The binder covers a patch of its target made mostly of helix, with a strand edge and short loops beside it. One end of the patch is rich in lysine and arginine, so it carries positive charge. The middle offers aromatic rings, and the far side is greasier, with isoleucine and methionine. A binder there has to satisfy charge, aromatic surface and oily surface at once.

The target was an ABM domain-containing protein from the Bacteroidota/Chlorobiota group. The binder was a nanobody, a single antibody domain that usually makes contact through three variable loops, CDR1, CDR2 and CDR3, held by a framework. All the structures, and every effect on binding described here, came from a structure prediction model; none was measured in a laboratory.

Target sequence: MSIEYIRFKIGEEHQFNFVQAIREACKIIAAYPECLNYEIIQCEEDTTLFVWRIAWTSTDAHLNGFRKDKIFEPFYQLMQPFISFIQEMNHYNKIV
Starting nanobody sequence: EVQLVESGGGLVQAGGSLRLSCVASGIGASVDDMAWYRQPPGNERDWVATILDEYTYYADSVKGRFTVSRDNAKNTLYLQMNSLEPEDTATYYCWDLKHLIWGQGTLVTVSS

In silico complex, binder last:
């Protein structure tokens, strides 16, 4: 199991559109068999910060499965306005 | 650390062509997952094109006119821009999706 961790910094003027785009993008990844679960959370101390956590069966299933599947194009079109606001994007192994 | 340097910008007349380059350097440098953005004068940065592995994606405003490509041996990303319009005037930036870094930008000015 691989946890994708994506931190965004989203100015208030972009947050409504960001949340709408994320909701639709989550429907796409939730339909993909190798996506195990997801959550999107907003920082209480700084409301411009968001974290999207996506659990994949493996890093390979994400990068060589989902990203190369035709379902990826509509997902990317939803998220491309916000990609430049990413501050961190990595895959993690669960240790505990 | 990885650095990105764009080049190839300049002044061109409408209907003309330019090829932009973005060279990635430093330890861990690659051009596997890359994008082009542009910032028109006085405006926010807009997405232009993305290349992920062998797949390419384009903004509607540039489809059929612009082509993104790369040469992995040279760690270089390209943007071939054809049929340029005045609305394409902007500073063009490359973005590395793996390292989350921007290049310095290269100015493209399209005169009518």
């Amino acid at each position: 199991m691989s946890i994708e961790y994506i931190r965004f910094k989203i100015g208030e003027e972009h947050q409504f559109n960001f949340v709408q785009a994320i909701r639709e993008a989550c429907k796409i990844i939730a339909a993909y068999p190798e996506c195990l679960n997801y959550e999107i959370i907003q920082c209480e101390e700084d409301t411009t910060l968001f974290v999207w956590r996506i659990a994949w069966t493996s890093t390979d299933a994400h990068l060589n499965g989902f990203r190369k599947d035709k379902i990826f194009e509509p997902f990317y079109q939803l998220m491309q306005p916000f990609i430049s606001f990413i501050q961190e994007m990595n895959h993690y192994n669960k240790i505990v | 650390e990885v650095q990105l340097v764009e080049s190839g910008g300049g002044l061109v007349q409408a209907g003309g062509s330019l090829r932009l380059s973005c060279v990635a350097s430093g330890i861990g440098a690659s051009v596997d997952d890359m994008a082009w953005y542009r910032q028109p004068p006085g405006n926010e940065r807009d997405w232009v094109a993305t290349i992920l592995d062998e797949y390419t994606y384009y903004a509607d405003s540039v489809k059929g006119r612009f082509t993104v490509s790369r040469d992995n041996a040279k760690n270089t990303l390209y943007l071939q821009m054809n049929s340029l319009e005045p609305e394409d005037t902007a500073t063009y930036y490359c973005w590395d999706l793996k390292h989350l870094i921007w290049g310095q930008g290269t100015l493209v000015t399209v005169s009518s």

Residues are numbered sequentially along each chain. In the starting design, the binder's D33 in CDR1 and D53 in CDR2 formed salt bridges with the target's R67. Also in CDR2, L52 lay against the target's F72, Y55 against K68, and Y57 against F72, E73 and Y76, while T50 hydrogen-bonded to Y76. In CDR3, W95 touched the target's I83, and L100 covered I86, E88 and M89. The framework residues Y37, W47 and W102 added contacts with the target's Y76, Q80 and S84, and the framework's E44 sat near E13, a residue of the same charge. Each mutation below was made on the best design so far, the incumbent.

L52E put a negatively charged side chain in the middle of CDR2, and the design ranked worse. L52 had rested on the target's F72, while E52 could not be placed with any confidence. A likely reason is that a charged group is a poor partner for an aromatic ring. The starting design remained the incumbent.

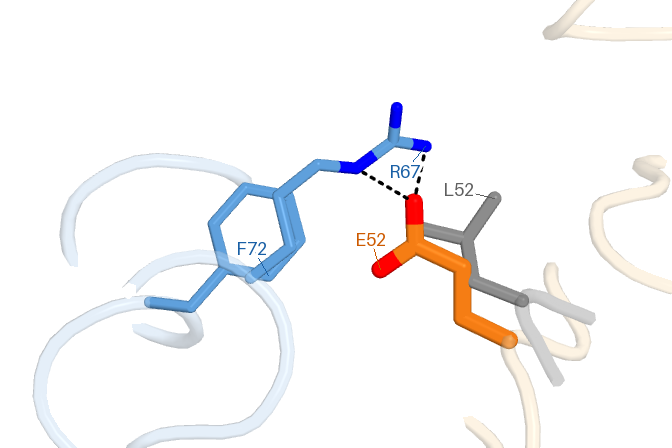
L52E in CDR2, with the old side chain in gray, the new one in orange and the target's R67 and F72 in blue. Here and below, any dashes link polar atoms that lie close in one sampled model; the discussion ignores those that don't recur across predictions.

L97V shortened a greasy side chain in CDR3, and predicted affinity fell. L97 had made only slight contact with the target's I83 and M89, and the model offered no reliable position for V97. Valine is just as oily but smaller, so it may have reached these residues less well. The starting design stayed in place.

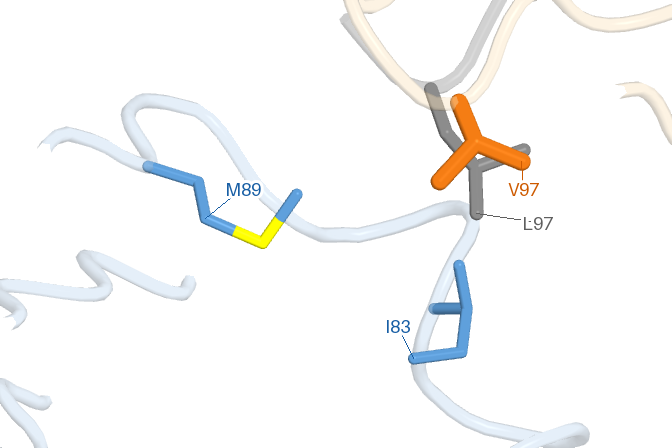
L97V in CDR3, with the target's I83 and M89.

L100M exchanged one oily CDR3 side chain for another that is longer and more flexible. The predicted effect was negative. L100 had covered the target's I86, E88 and M89, but M100 had no trustworthy placement. Since both side chains are greasy, the difference in shape is the likelier cause. The incumbent did not change.

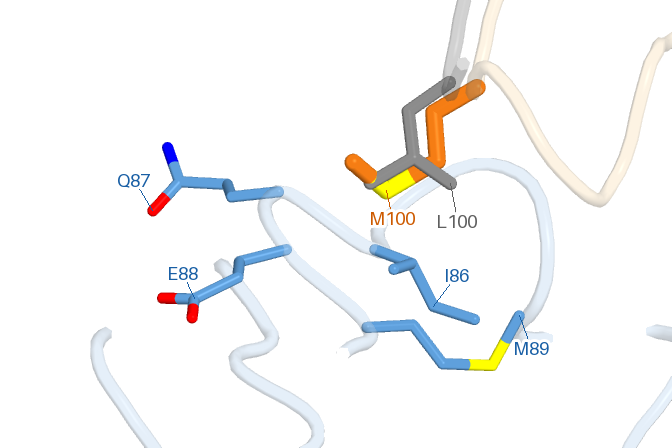
L100M in CDR3, with the target's I86, Q87, E88 and M89.

D33Y replaced an acid in CDR1 with a large aromatic residue, and the design was predicted to bind worse. D33 had formed a salt bridge with the target's R67. Y33 carries no charge to replace that link, and its position was uncertain in the model. The lost charge pairing probably explains the fall, and the starting design was kept.

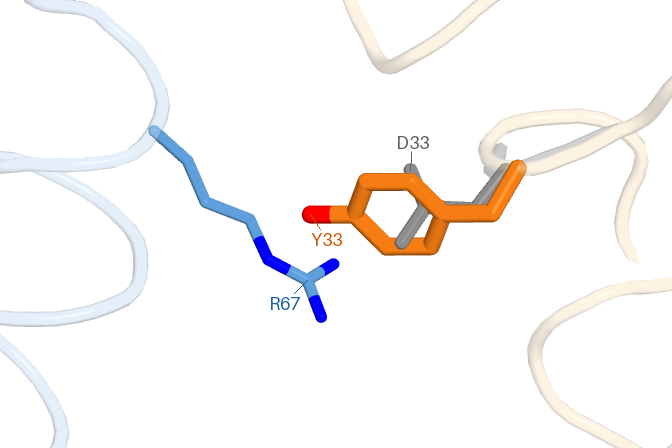
D33Y in CDR1, with the target's R67.

L52Y returned to the middle of CDR2, this time with a bulky aromatic side chain, and it too ranked worse. An aromatic residue might have been expected to suit the target's F72, which L52 had touched. However, the model could not settle where Y52 belonged. Tyrosine is larger than leucine and has a polar hydroxyl, and either feature may have been unwelcome. The incumbent stood.

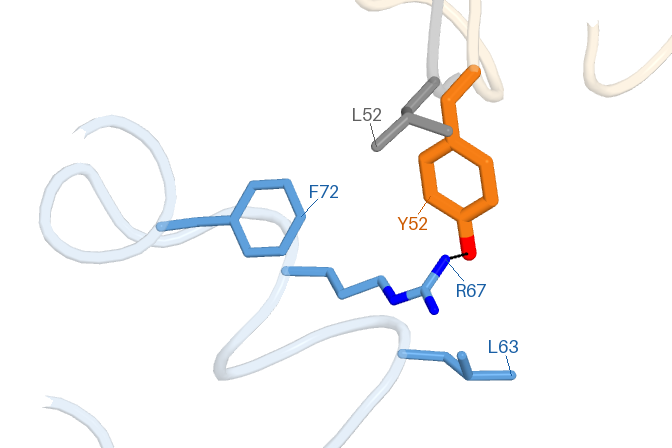
L52Y in CDR2, with the target's L63, R67 and F72.

Y55D placed a negative charge in CDR2 facing the target's basic end, and predicted affinity was essentially unchanged. Y55 had lain against K68, whereas D55 made only faint contact with R67 and K68. Elsewhere, the binder's D53 gained a salt bridge with K68, W47 gained contact with Q77, and E44 no longer sat near E13. These gains may have offset the lost tyrosine contact. With no improvement, the mutation was not carried forward.

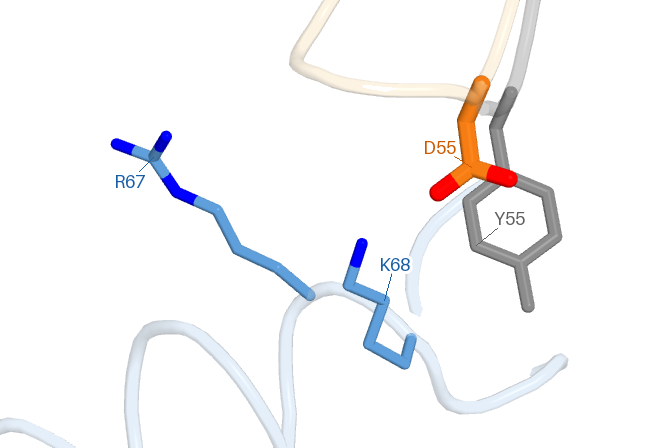
Y55D in CDR2, with the target's R67 and K68.

L100R put a long, positively charged side chain into CDR3, and predicted affinity fell sharply. It gave up L100's oily contact with the target's I86, E88 and M89, and R100 found no dependable position. The nearby E88 could in principle have attracted it, but that was evidently not enough. Charge probably sat badly beside the greasy I86 and M89. The incumbent was unchanged.

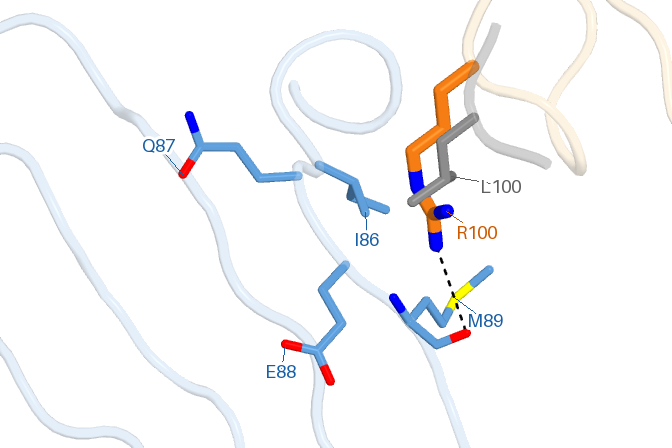
L100R in CDR3, with the target's I86, Q87, E88 and M89.

Y55H exchanged the CDR2 tyrosine for a smaller, more polar ring, and the design ranked better. It became the new incumbent. H55 lay against the target's K68 just as Y55 had, and the only other listed change was that E44 no longer sat near E13. Y55D had relieved that same clash of like charges without any gain, so the contacts do not explain the improvement.

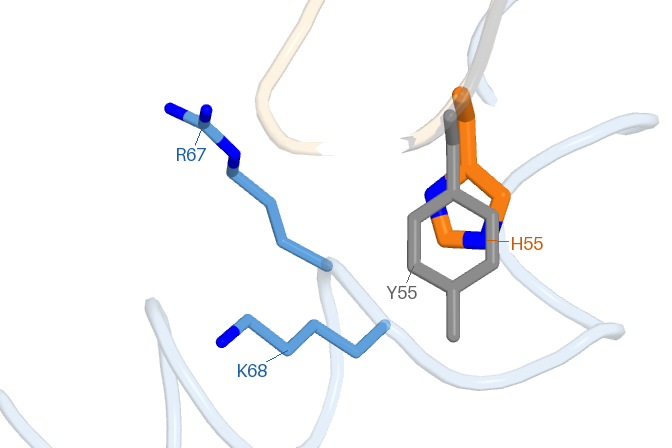
Y55H in CDR2, with the target's R67 and K68.

L100F, made on the design carrying Y55H, introduced a large aromatic ring in CDR3 and was predicted to be strongly harmful. In this incumbent, L100 touched the target's I86, Q87 and E88, while F100 had no clear placement. Phenylalanine is as oily as leucine, so its extra bulk is the likelier problem. The Y55H design remained the one to beat.

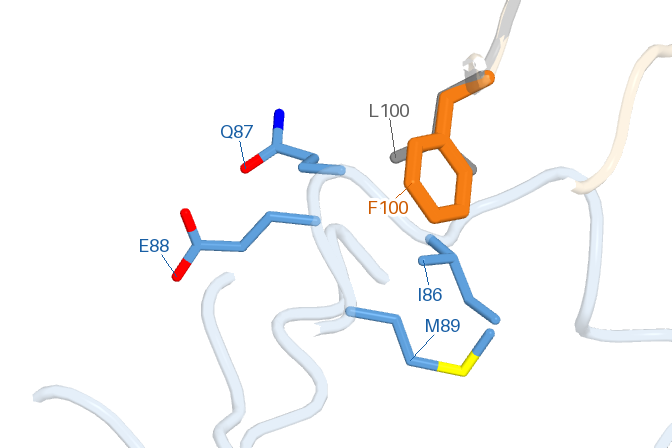
L100F in CDR3, with the target's I86, Q87, E88 and M89.

E54P replaced an acid in CDR2 with proline, a compact residue that stiffens the backbone, and the predicted effect was positive. E54 had only brushed the target's K68, but P54 lay firmly against it. H55 also gained a hydrogen bond to the backbone of R67, while D53 lost its salt bridge with R67. The new contacts may have outweighed that loss, and the stiffer loop may have helped. The incumbent now carried Y55H+E54P.

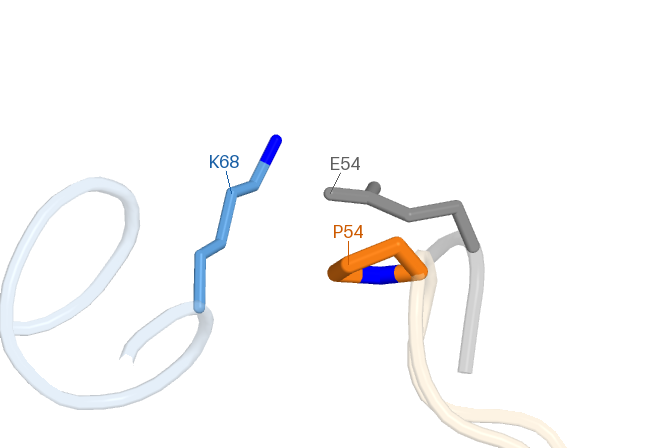
E54P in CDR2, with the target's K68.

L52H tried a polar ring in the middle of CDR2, and the design ranked far worse. H52 still touched the target's F72 but lost L52's contact with Y76. The disturbance spread: D33 lost its salt bridge with R67, Y37 its contact with S84, and P54 its contact with K68. W47 gained contact with Q77, and H55 a hydrogen bond to the backbone of K68, without making up the difference. Histidine's polarity probably suited this aromatic surface less than leucine did. The Y55H+E54P design was retained.

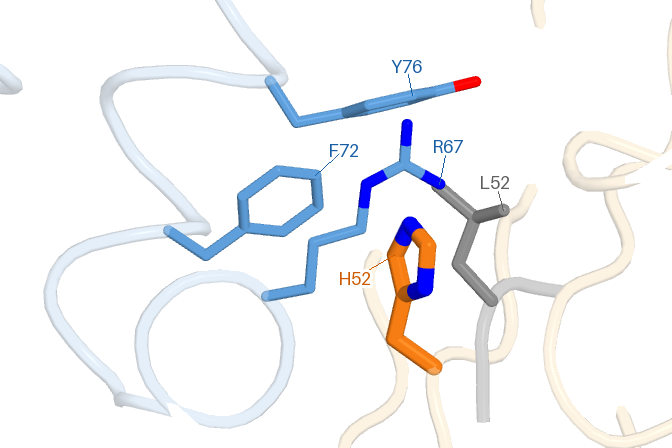
L52H in CDR2, with the target's R67, F72 and Y76.

L100A cut the CDR3 leucine back to a very small side chain, and was predicted to be harmless, with no real change in rank. A100 kept contact with the target's Q87 but lost I86 and E88. H55 also lost its contact with K68, Y57 its packing against E73, and W102 its contact with S84. In return, D33 touched M89, the backbone of D53 hydrogen-bonded to R67, and Y57 hydrogen-bonded to E73. Gains and losses may simply have balanced. The incumbent was kept.

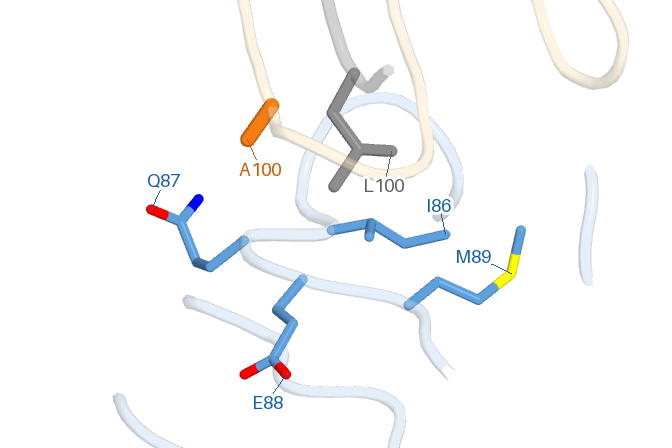
L100A in CDR3, with the target's I86, Q87, E88 and M89.

Y57H put a smaller, more polar ring near the end of CDR2, and predicted affinity dropped steeply. Y57 had spread across the target's F72, E73 and Y76. H57 held on to E73, by a hydrogen bond as well as direct contact, but lost both aromatic partners. L97's new contact with I83 did not compensate. The lost aromatic contact is the probable cause, and the incumbent stayed.

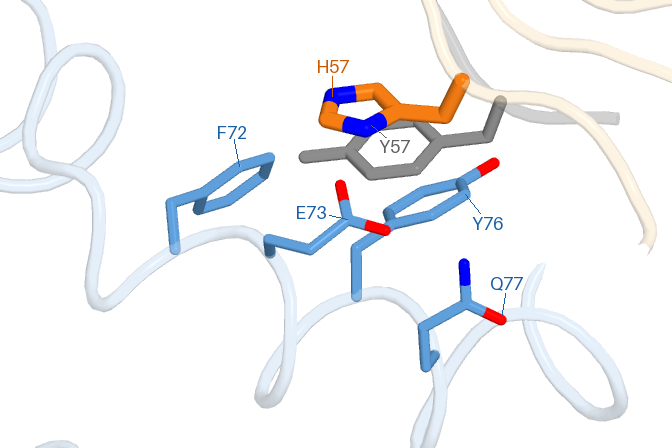
Y57H in CDR2, with the target's F72, E73, Y76 and Q77.

Y57F kept the ring at that position but removed its hydroxyl, and the design ranked far better. It became the incumbent, now Y55H+E54P+Y57F. F57 touched the same target residues as Y57: F72, E73 and Y76. Around it, H55 gained hydrogen bonds to E73 and to the backbone of D69 while losing its contact with K68, and the backbone of D53 hydrogen-bonded to K68. A less polar ring probably suited the aromatic neighbors, and the new hydrogen bonds may have contributed.

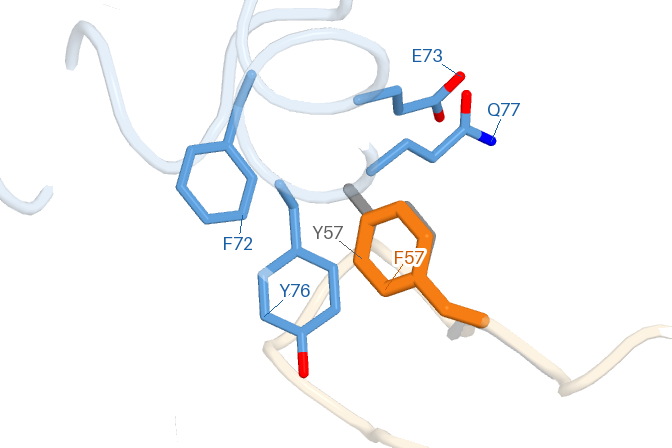
Y57F in CDR2, with the target's F72, E73, Y76 and Q77.

L97R placed a positive charge in CDR3, and was predicted to be highly damaging. R97 still reached the target's I83 and M89, as L97 had, but it brought its charge close to R67, which is also positive. The design also lost the hydrogen bond from D53's backbone to K68 and L100's contact with E88. Repulsion between like charges is the simplest explanation. The mutation was dropped.

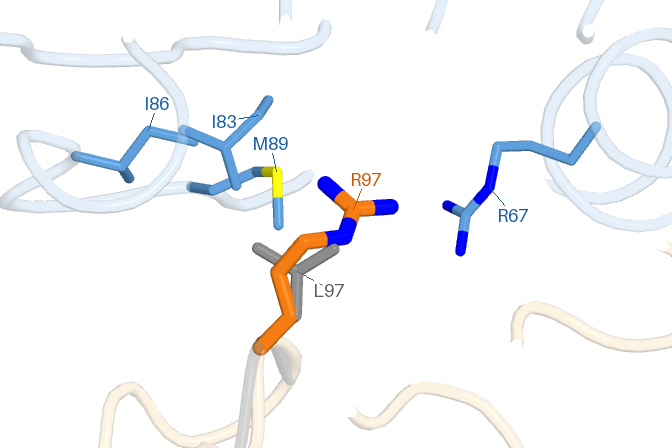
L97R in CDR3, with the target's R67, I83, I86 and M89.

H55D revisited aspartate in CDR2, now on the improved design, and predicted affinity fell heavily. H55 had hydrogen-bonded to E73 and to the backbones of R67 and D69, and had lain against F72 and E73. D55 made only weak contact with R67 and K68, and D53's backbone lost its hydrogen bond to K68. Y37 gained a hydrogen bond to the backbone of Q80, and W47 contact with Y76, but neither rescued the design. Aspartate's negative charge was probably a poor match for E73. The incumbent held.

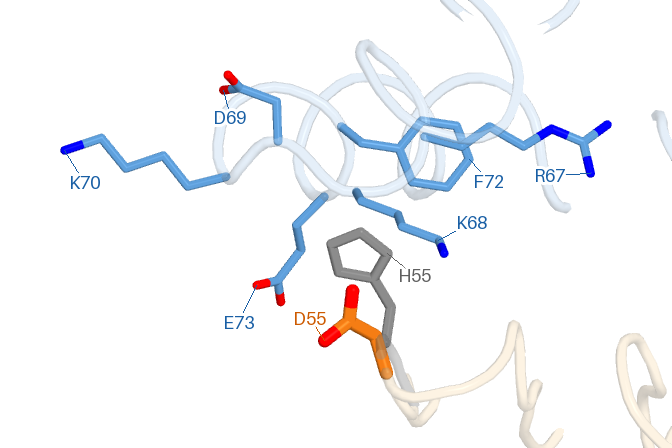
H55D in CDR2, with the target's R67, K68, D69, K70, F72 and E73.

The overall best design was therefore the starting nanobody with Y55H+E54P+Y57F. It was predicted to bind far better than the start, and the model placed its interface with confidence.

Final nanobody sequence: EVQLVESGGGLVQAGGSLRLSCVASGIGASVDDMAWYRQPPGNERDWVATILDPHTFYADSVKGRFTVSRDNAKNTLYLQMNSLEPEDTATYYCWDLKHLIWGQGTLVTVSS

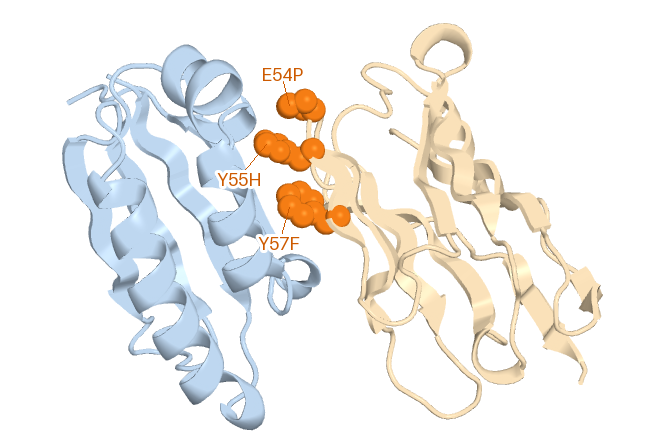
The whole final complex, with the target in pale blue, the binder in pale orange, and the side chains of Y55H, E54P and Y57F as orange spheres.

For this target, the predictions favored a CDR2 that meets the aromatic surface with oily side chains. At position 52, leucine against F72 and Y76 outranked glutamate, tyrosine and histidine. At position 57, an aromatic ring without a polar group did best: phenylalanine beat tyrosine, and histidine was much worse.

Position 55 depended on its surroundings. Histidine improved on tyrosine, and in the final design it formed a hydrogen-bonding hub with R67, D69 and E73. Aspartate was neutral in the starting design but strongly harmful in the improved one, so a negative charge facing a basic patch was no guarantee of gain. Proline at position 54, lying against K68, was favored over glutamate, though it was tested only alongside H55.

In CDR3, the predictions favored leucine at position 97, near I83 and M89, over the shorter valine and especially over arginine, whose charge approached R67. At position 100, beside I86, Q87 and E88, leucine outranked methionine, phenylalanine and arginine, while alanine was about as good. That position seemed to tolerate a smaller side chain better than a longer, bulkier or charged one.

In CDR1, an acid at position 33 paired with R67, and the one replacement tried there, tyrosine, ranked worse. T50, Y37, W47 and W102 also touched the target in the final design, but they were never varied, so their importance remains untested even by prediction. Overall, the predictions favored oily side chains over F72, Y76, I83 and I86, an acid facing R67, and no added positive charge in CDR3.